User: A tyrosine sits midway along a strand of my target, the ubiquitin-like domain-containing protein from Entamoeba. What does a 72-residue minibinder need to fit the site around it?

Target: MVCCFSIKRAKQTYYIVVVPSDTIGIVKQRLALVAGCAPELIGILSSDNKTLMSDDTQLGVSVEVGSLFYFLLRTQNGYEPLQIIDLV

Starting binder: SAAWRRTARWALRQIEPEFARYVGALASRIFDRYPRPRASARRDPRLGLLILQIRPDDGRLFTALWPLRPPT

Folding the sequences together gives this model.
């Protein structure tokens, strides 16, 4: 079973095909390489945008079309604030 | 122009067929909204990924990261 994981930051949207056994940590590694940053600087928010998901969290289930996650980059004093830009 | 369609078709040949329906559905949603986006695709064997980038005229960037067919 495969699913497509959709992650946004600012005007950039990433579509990553994953399997249920993939973890958030693996997603961060792939995202970091194409976003041009270190994976430890990436925090992926839960779908309600309230908490950062653990690197060990397994995706576990299909991500439905329309599911959207955001990520933040770490700064000197913590993570940057979430900035939501309207979808087109 | 059909250039983005050729790019998308080439990209789908690089990935496992079981992934193609999910990626195709997402690409179709984007191209329905942006009829003439700039599109490019490349393989990255070090990452094991096909990377497809779709750039509409409004400054947005969509990047798809699809696993390449495994050679094993």
């Amino acid at each position: 079973m495969v699913c497509c994981f959709s992650i946004k930051r600012a005007k950039q949207t990433y579509y990553i095909v994953v399997v249920p056994s993939d973890t958030i940590g693996i997603v961060k590694q792939r995202l970091a390489l194409v976003a041009g940053c270190a994976p430890e600087l990436i925090g992926i928010l839960s779908s309600d945008n309230k908490t950062l998901m653990s690197d060990d969290t397994q995706l576990g289930v299909s991500v439905e079309v329309g599911s959207l996650f955001y990520f933040l980059l770490r700064t000197q004093n913590g993570y940057e604030p979430l900035q939501i830009i309207d979808l087109v | 122009s059909a250039a983005w369609r050729r790019t998308a078709r080439w990209a789908l040949r690089q990935i496992e067929p079981e992934f193609a329906r999910y990626v195709g559905a997402l690409a179709s949603r984007i191209f329905d909204r942006y009829p003439r986006p700039r599109a490019s695709a490349r393989r990255d064997p070090r990452l094991g990924l096909l990377i497809l980038q779709i750039r509409p005229d409004d400054g947005r960037l969509f990047t798809a990261l699809w696993p390449l067919r495994p050679p094993t």

Expert: That residue is the target's Tyr15. Binder residues Leu61, Thr63 and Leu65 pair with its strand through backbone hydrogen bonds, while the binder's second helix lies against the target's Val2, Tyr15 and Val17. All structures and outcomes here are predicted by a model, and none has been tested experimentally. Each variant is compared with the parent sequence, the best design so far, and its edits carry forward only if it improves on that parent.

User: The binder's Tyr22, in the second helix, has no steady contact with the target. What does Tyr22 to Trp do?

Expert: The edit is predicted to be neutral, so Tyr22 stays. Tryptophan reaches the target's Cys3, Cys4 and Val17, but binder Phe62 loses touch with target Tyr15, which may offset the gain.

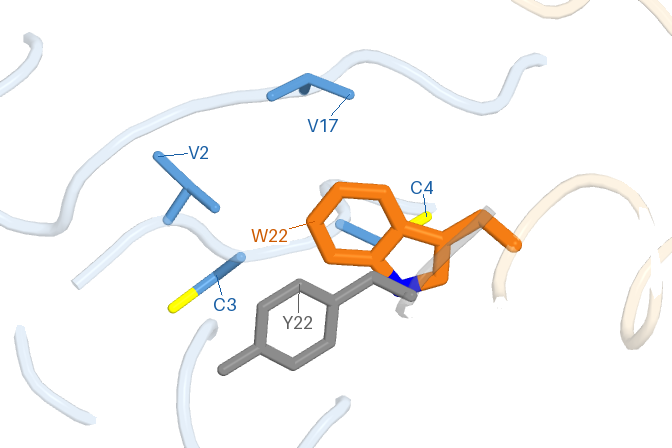
Tyr22 to Trp, with the old side chain gray, the new one orange, and target Val2, Cys3, Cys4 and Val17 blue. These views use one predicted model apiece and draw its polar contacts as dashes; the text follows the consensus of the predictions, so the two can differ.

User: In the same helix, Phe19 rests on the target's Val2 and Val17. What about Phe19 to Ser?

Expert: Predicted affinity increases, and this variant becomes the parent sequence. Serine only grazes those valines, but its neighbors engage: Glu18 meets target Val2, Arg21 hydrogen-bonds to that valine's backbone, and Tyr22 meets target Cys3. Removing the ring probably lets the helix settle against the target.

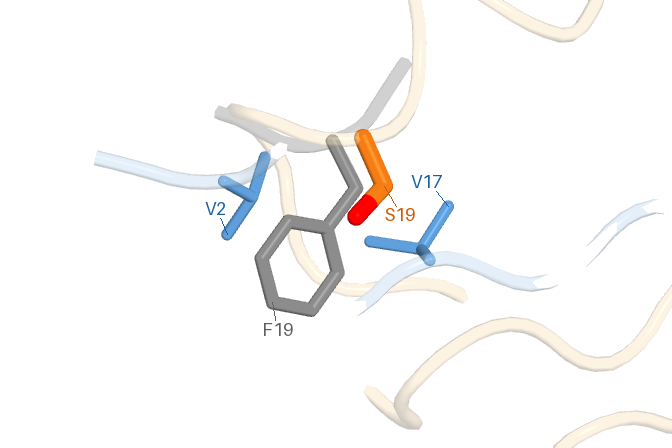
Phe19 to Ser, beside target Val2 and Val17.

User: From that light contact with the valines, what happens with Ser19 to Gln?

Expert: Computed binding goes down, so serine stays. Glutamine leans on target Val17 and binder Tyr22 reaches target Val65, but the hydrogen bond from binder Arg21 disappears. The longer side chain may shift the helix.

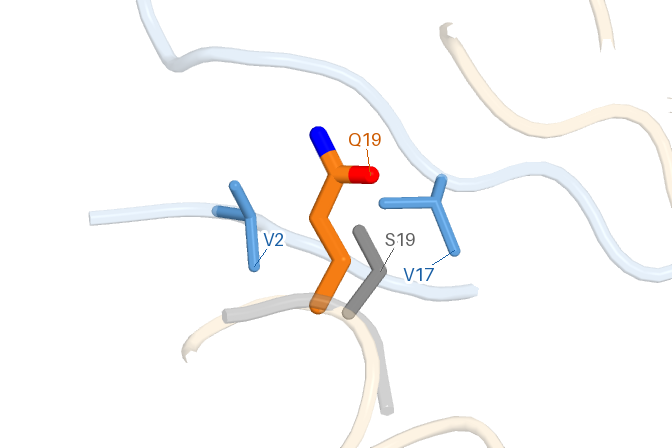
Ser19 to Gln, beside target Val2 and Val17.

User: Ile51, in the binder's second strand, sits against target Val34. How does Ile51 to Asn fare?

Expert: It is predicted to weaken binding and is dropped. Asparagine hardly reaches Val34, binder Leu49 leaves target Arg30, and binder Arg60 comes near the like charge of target Lys8. A polar amide is probably a poor cover for this hydrophobic patch.

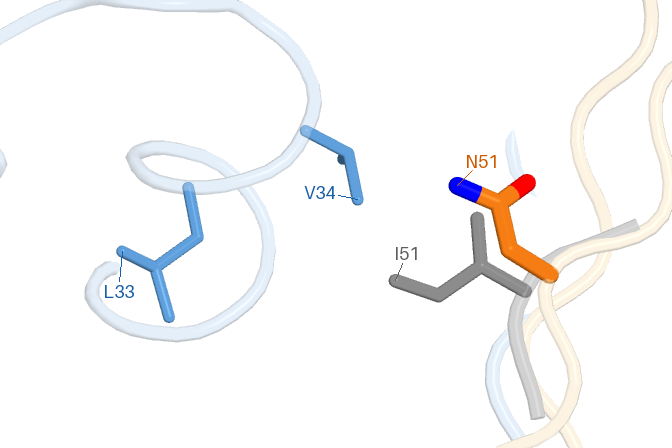
Ile51 to Asn, facing target Leu33 and Val34.

User: Suppose Ile15 to Ala, Tyr22 to Val and Trp66 to Ala come together. The binder's Ile15, in a loop, has no steady target contact. Tyr22 touches target Cys3 and Cys4 and hydrogen-bonds to the Val2 backbone, while Trp66, in the third strand, lies on target Val17.

Expert: Predicted affinity increases greatly, and all three edits enter the parent sequence. Ala15 still has no steady contact, Val22 skims target Val2, Cys4 and Val17, and Ala66 keeps the Val17 contact. Binder Leu26 gains target Cys4, though Arg21 loses its hydrogen bond. Less bulk may allow a closer fit, but no single edit can take the credit.

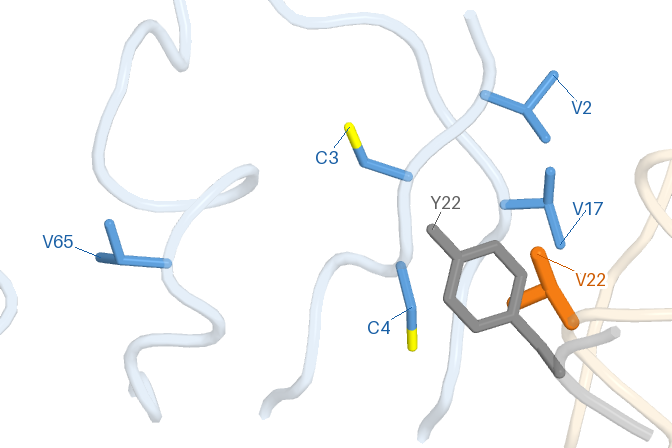
Tyr22 to Val, among target Val2, Cys3, Cys4, Val17 and Val65.

User: What about Val22 to Trp, Arg60 to Glu and Thr63 to Leu? Val22 only skims the target. Arg60, in a binder loop, touches target Leu87 and hydrogen-bonds to the Asp86 backbone, and Thr63, on the pairing strand, contacts target Tyr14 and Val34.

Expert: This variant is far less likely to bind, by the model, and none of it is kept. Trp22 covers target Val2, Cys3 and Cys4 and bonds to the Val2 backbone, but Glu60 loses the hydrogen bond and Leu63, though still paired, loses Val34. Binder Leu26 and Asp58 also part from target Cys4 and Lys11, respectively. Crowding or the charge reversal could contribute; the effects cannot be separated.

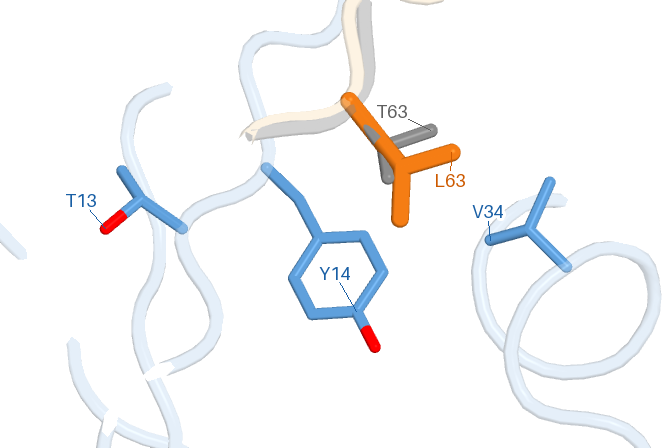
Thr63 to Leu, with target Thr13, Tyr14 and Val34.

User: Val23, in the binder's second helix, just brushes target Val17. What does Val23 to Phe give?

Expert: Predicted affinity decreases, so valine remains. The ring does contact target Tyr15 and Val17, so the contacts alone don't explain the result. It may be too bulky for the space.

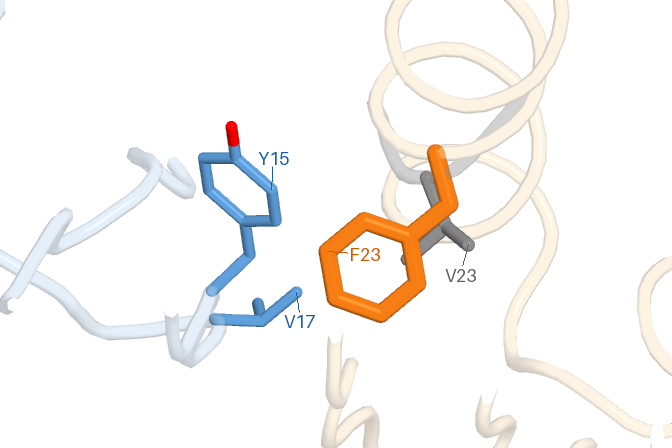
Val23 to Phe, near target Tyr15 and Val17.

User: Farther along that helix, Arg33 lightly touches target Leu87 and Val88. And Arg33 to Ile?

Expert: Computed binding is about the same, and the parent sequence stands. Isoleucine makes no steady target contact, suggesting that the arginine's touch contributes little.

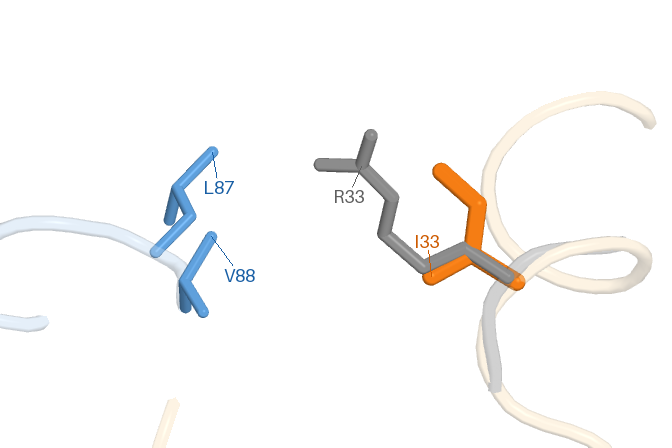
Arg33 to Ile, with target Leu87 and Val88.

User: The binder's Glu18, also helical, rests on target Val2 and hydrogen-bonds to its backbone. How about Glu18 to Ile?

Expert: That is predicted to be neutral, and Glu18 stays. Isoleucine keeps the contact without the hydrogen bond, so either the bond matters little or hydrophobic contact compensates.

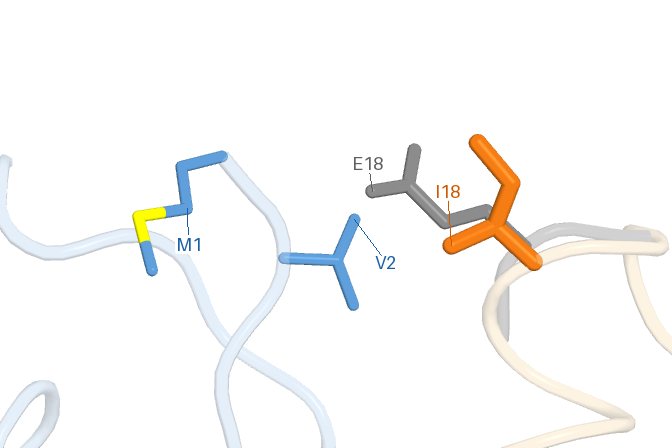
Glu18 to Ile, beside target Met1 and Val2.

User: In this parent sequence, Ser19 sits against target Val17. What happens with Ser19 to Trp?

Expert: Computed binding goes down sharply, and the edit is dropped. Tryptophan spreads over target Val2, Cys3 and Val17, but its bulk probably keeps the helix from seating well.

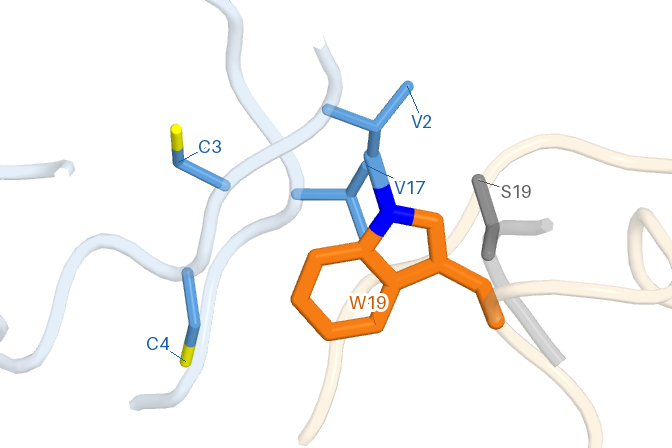
Ser19 to Trp, among target Val2, Cys3, Cys4 and Val17.

User: And Ser19 to Leu, at the same spot against target Val17?

Expert: It is predicted to be strongly deleterious, so serine remains. The model cannot place this binder with confidence, leaving no contacts to interpret. Since serine outranks phenylalanine, glutamine, tryptophan and leucine, small size seems to matter here.

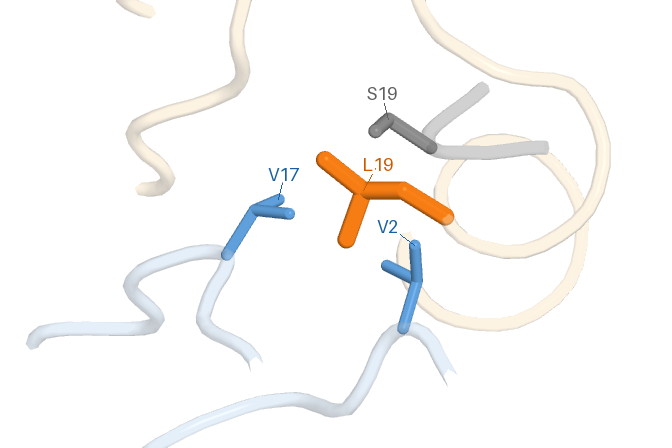
Ser19 to Leu, with target Val2 and Val17.

User: Ala64, on the binder's pairing strand, scarcely reaches target Tyr15. What does Ala64 to Ile do?

Expert: It is predicted to strengthen binding and joins the parent sequence. Ile64 lies against Tyr15, as binder Ile30 now does, and binder Val22 replaces Ser19 against target Val17. Beta-branched side chains suit strands, and this one probably fills a gap beside the ring.

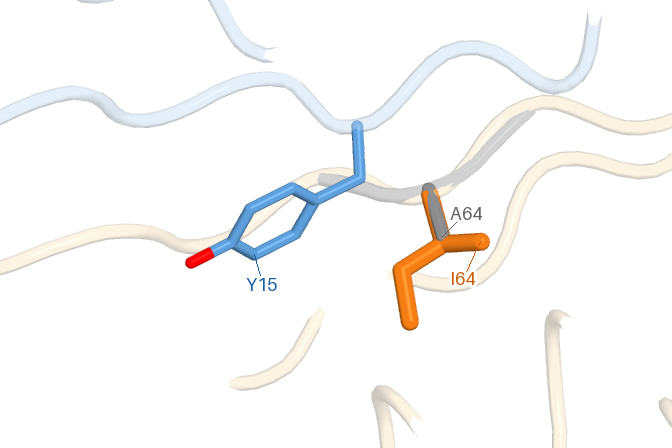
Ala64 to Ile, next to target Tyr15.

User: On the same strand, Phe62 contacts target Thr13. What about Phe62 to Tyr?

Expert: Predicted affinity holds about level, so Phe62 stays. Tyrosine touches target Tyr15 as well as Thr13, but either aromatic ring seems to serve.

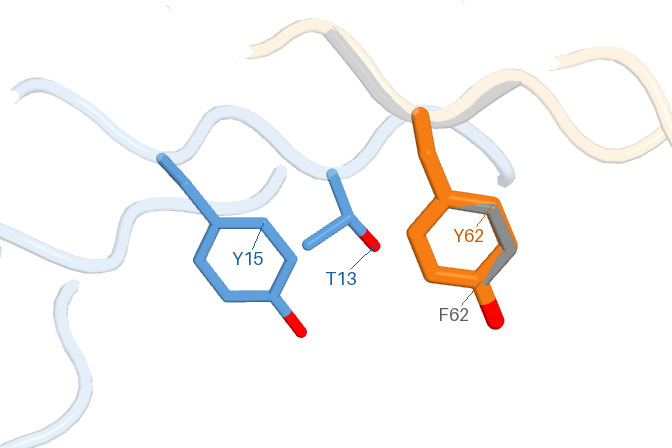
Phe62 to Tyr, alongside target Thr13 and Tyr15.

User: The binder's Arg60 now rests on target Leu87 and hydrogen-bonds to its backbone. How does Arg60 to Met compare?

Expert: It is about as likely to bind, by the model, and is not carried forward. Methionine keeps the Leu87 contact without the bond, and binder Phe62 gains target Tyr15. The positive charge appears dispensable.

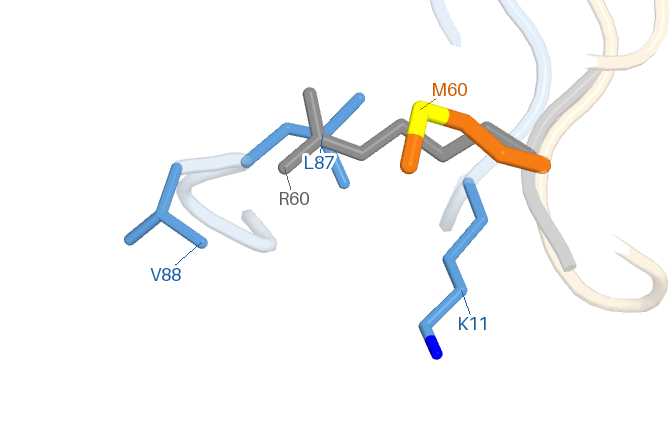
Arg60 to Met, near target Lys11, Leu87 and Val88.

User: Consider Asp44 to Asn, Arg60 to Lys and Phe62 to Met together. Asp44, in the binder's first strand, touches target Leu33, while Arg60 holds target Leu87 and Phe62 meets target Thr13.

Expert: Predicted affinity decreases, and the parent sequence is unchanged. Asn44 only grazes Leu33, Lys60 leaves Leu87 and brushes target Lys11, and Met62 trades Thr13 for target Tyr15. Binder Glu18 gains a hydrogen bond to the target's Val2 backbone, but binder Ile51 loses Leu33. Several small losses may add up, with no edit isolated as the cause.

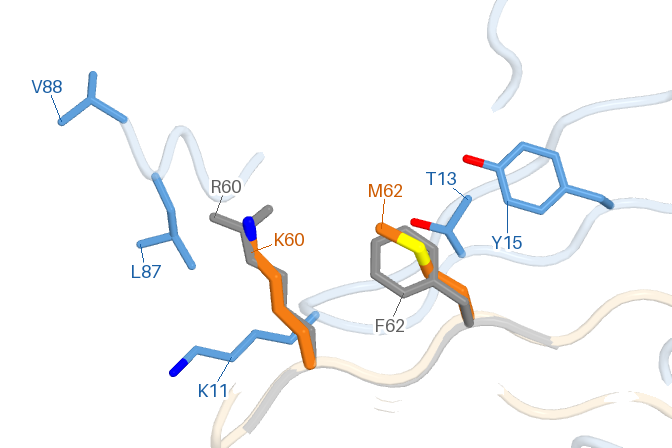
Arg60 to Lys and Phe62 to Met, with target Lys11, Thr13, Tyr15 and Leu87.

User: Leu47, in a binder loop, leans on target Leu33. What does Leu47 to Trp change?

Expert: Computed binding hardly moves, and Leu47 is retained. Tryptophan contacts Leu33 while binder Asp44 and Ile51 lose it, so the ring may simply substitute for their coverage.

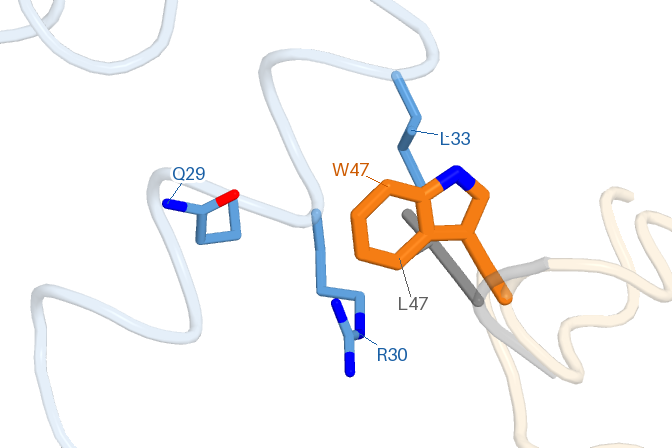
Leu47 to Trp, near target Gln29, Arg30 and Leu33.

User: The binder's Asp44 touches that same target leucine. What about Asp44 to Ile?

Expert: The edit is predicted to be neutral and is left out. Ile44 has no steady target contact, binder Ile51 loses Leu33, and binder Val22 loses target Val17. These contacts seem to carry little weight.

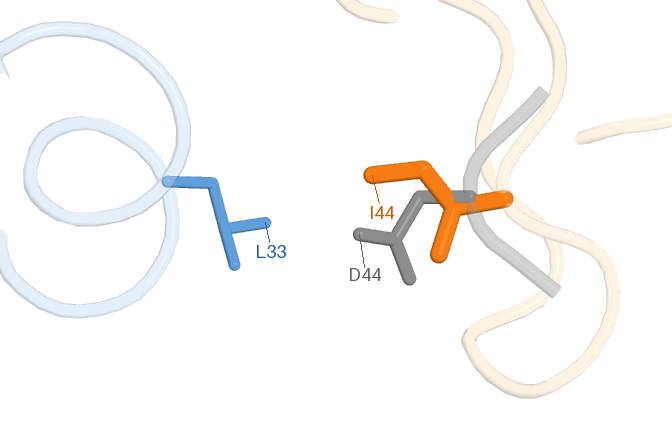
Asp44 to Ile, with target Leu33.

User: How do Leu47 to Asn, Phe62 to Tyr and Ile64 to Val fare together? The old residues contact target Leu33, Thr13 and Tyr15, respectively.

Expert: Predicted affinity is roughly unchanged, so the parent sequence stands. Each new residue keeps its partner and Tyr62 adds Tyr15, while binder Asp44 and Ile51 lose Leu33. Valine, also beta-branched, may do isoleucine's job, although the edits could mask one another.

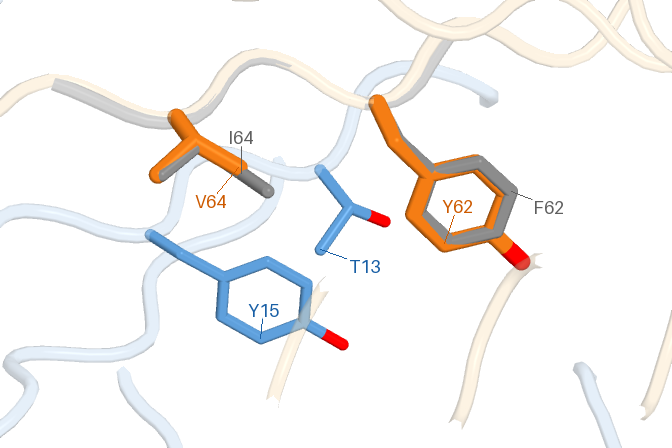
Phe62 to Tyr and Ile64 to Val, alongside target Thr13 and Tyr15.

User: What about Leu26 to Met, Phe62 to Ile and Leu65 to Asp? The binder's helical Leu26 touches target Cys4 and Tyr15, and Phe62 touches target Thr13. Leu65 pairs with the backbone of target Tyr15 and Val17 and nestles among Ile16, Arg30 and Val34.

Expert: The combination is predicted to weaken binding greatly and is dropped. Met26 and Ile62 keep the old contacts, with Ile62 adding Tyr15. Asp65 retains the pairing and Ile16 and forms a salt bridge with Arg30, but loses Val34, while binder Asp44 loses target Leu33. Burying a charge among hydrophobic residues plausibly costs more than the salt bridge returns, though no variant isolates that edit.

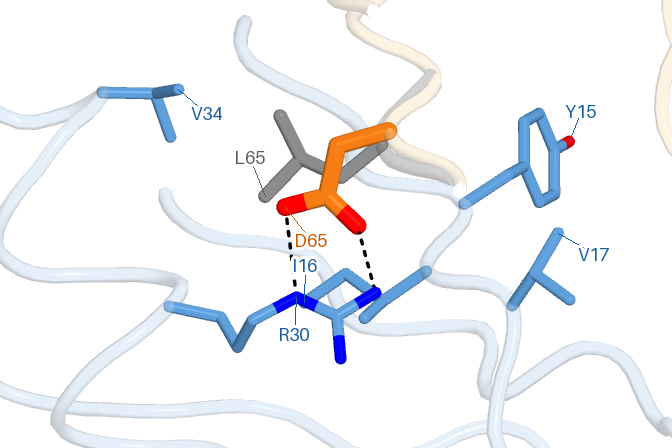
Leu65 to Asp, among target Tyr15, Ile16, Val17, Arg30 and Val34.

User: Which design is best overall, and what does this target want from a binder?

Expert: The best carries Ile15 to Ala, Phe19 to Ser, Tyr22 to Val, Ala64 to Ile and Trp66 to Ala. Its predicted affinity is far above the starting binder's, and its interface is modelled with confidence.

Final binder: SAAWRRTARWALRQAEPESARVVGALASRIFDRYPRPRASARRDPRLGLLILQIRPDDGRLFTILAPLRPPT

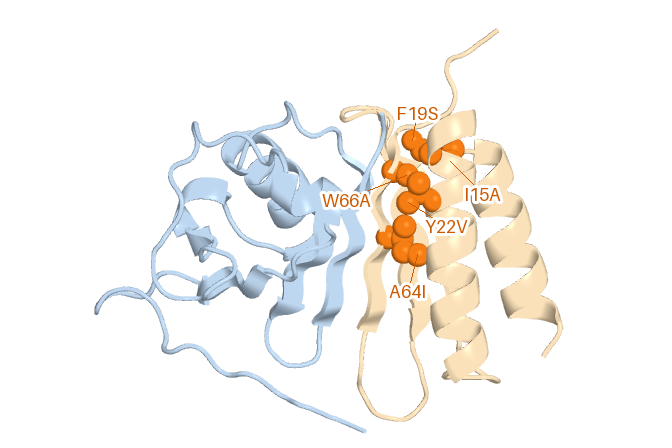
The final complex, with the target pale blue, the binder pale orange, and side chains that differ from the start as orange spheres.

The predictions favor a binder strand that pairs with the target through Leu61, Thr63 and Leu65, with hydrophobic side chains on both faces. On one face, a branched residue such as isoleucine at 64 joins binder Leu26 and Ile30 around target Tyr15, with phenylalanine or tyrosine at 62 nearby. On the other, binder Ile51 and Leu65 cover target Val34.

Near the target's Val2 and Val17, they favor small binder residues: serine at 19, valine at 23 and, on the evidence of combined edits, valine at 22 and alanine at 66. Binder positions 18, 33, 44, 47 and 60 tolerate the single edits tried. The things to avoid are bulk at 19 or 23, even when it adds contacts, a polar residue such as asparagine at 51, and probably a charge at 65.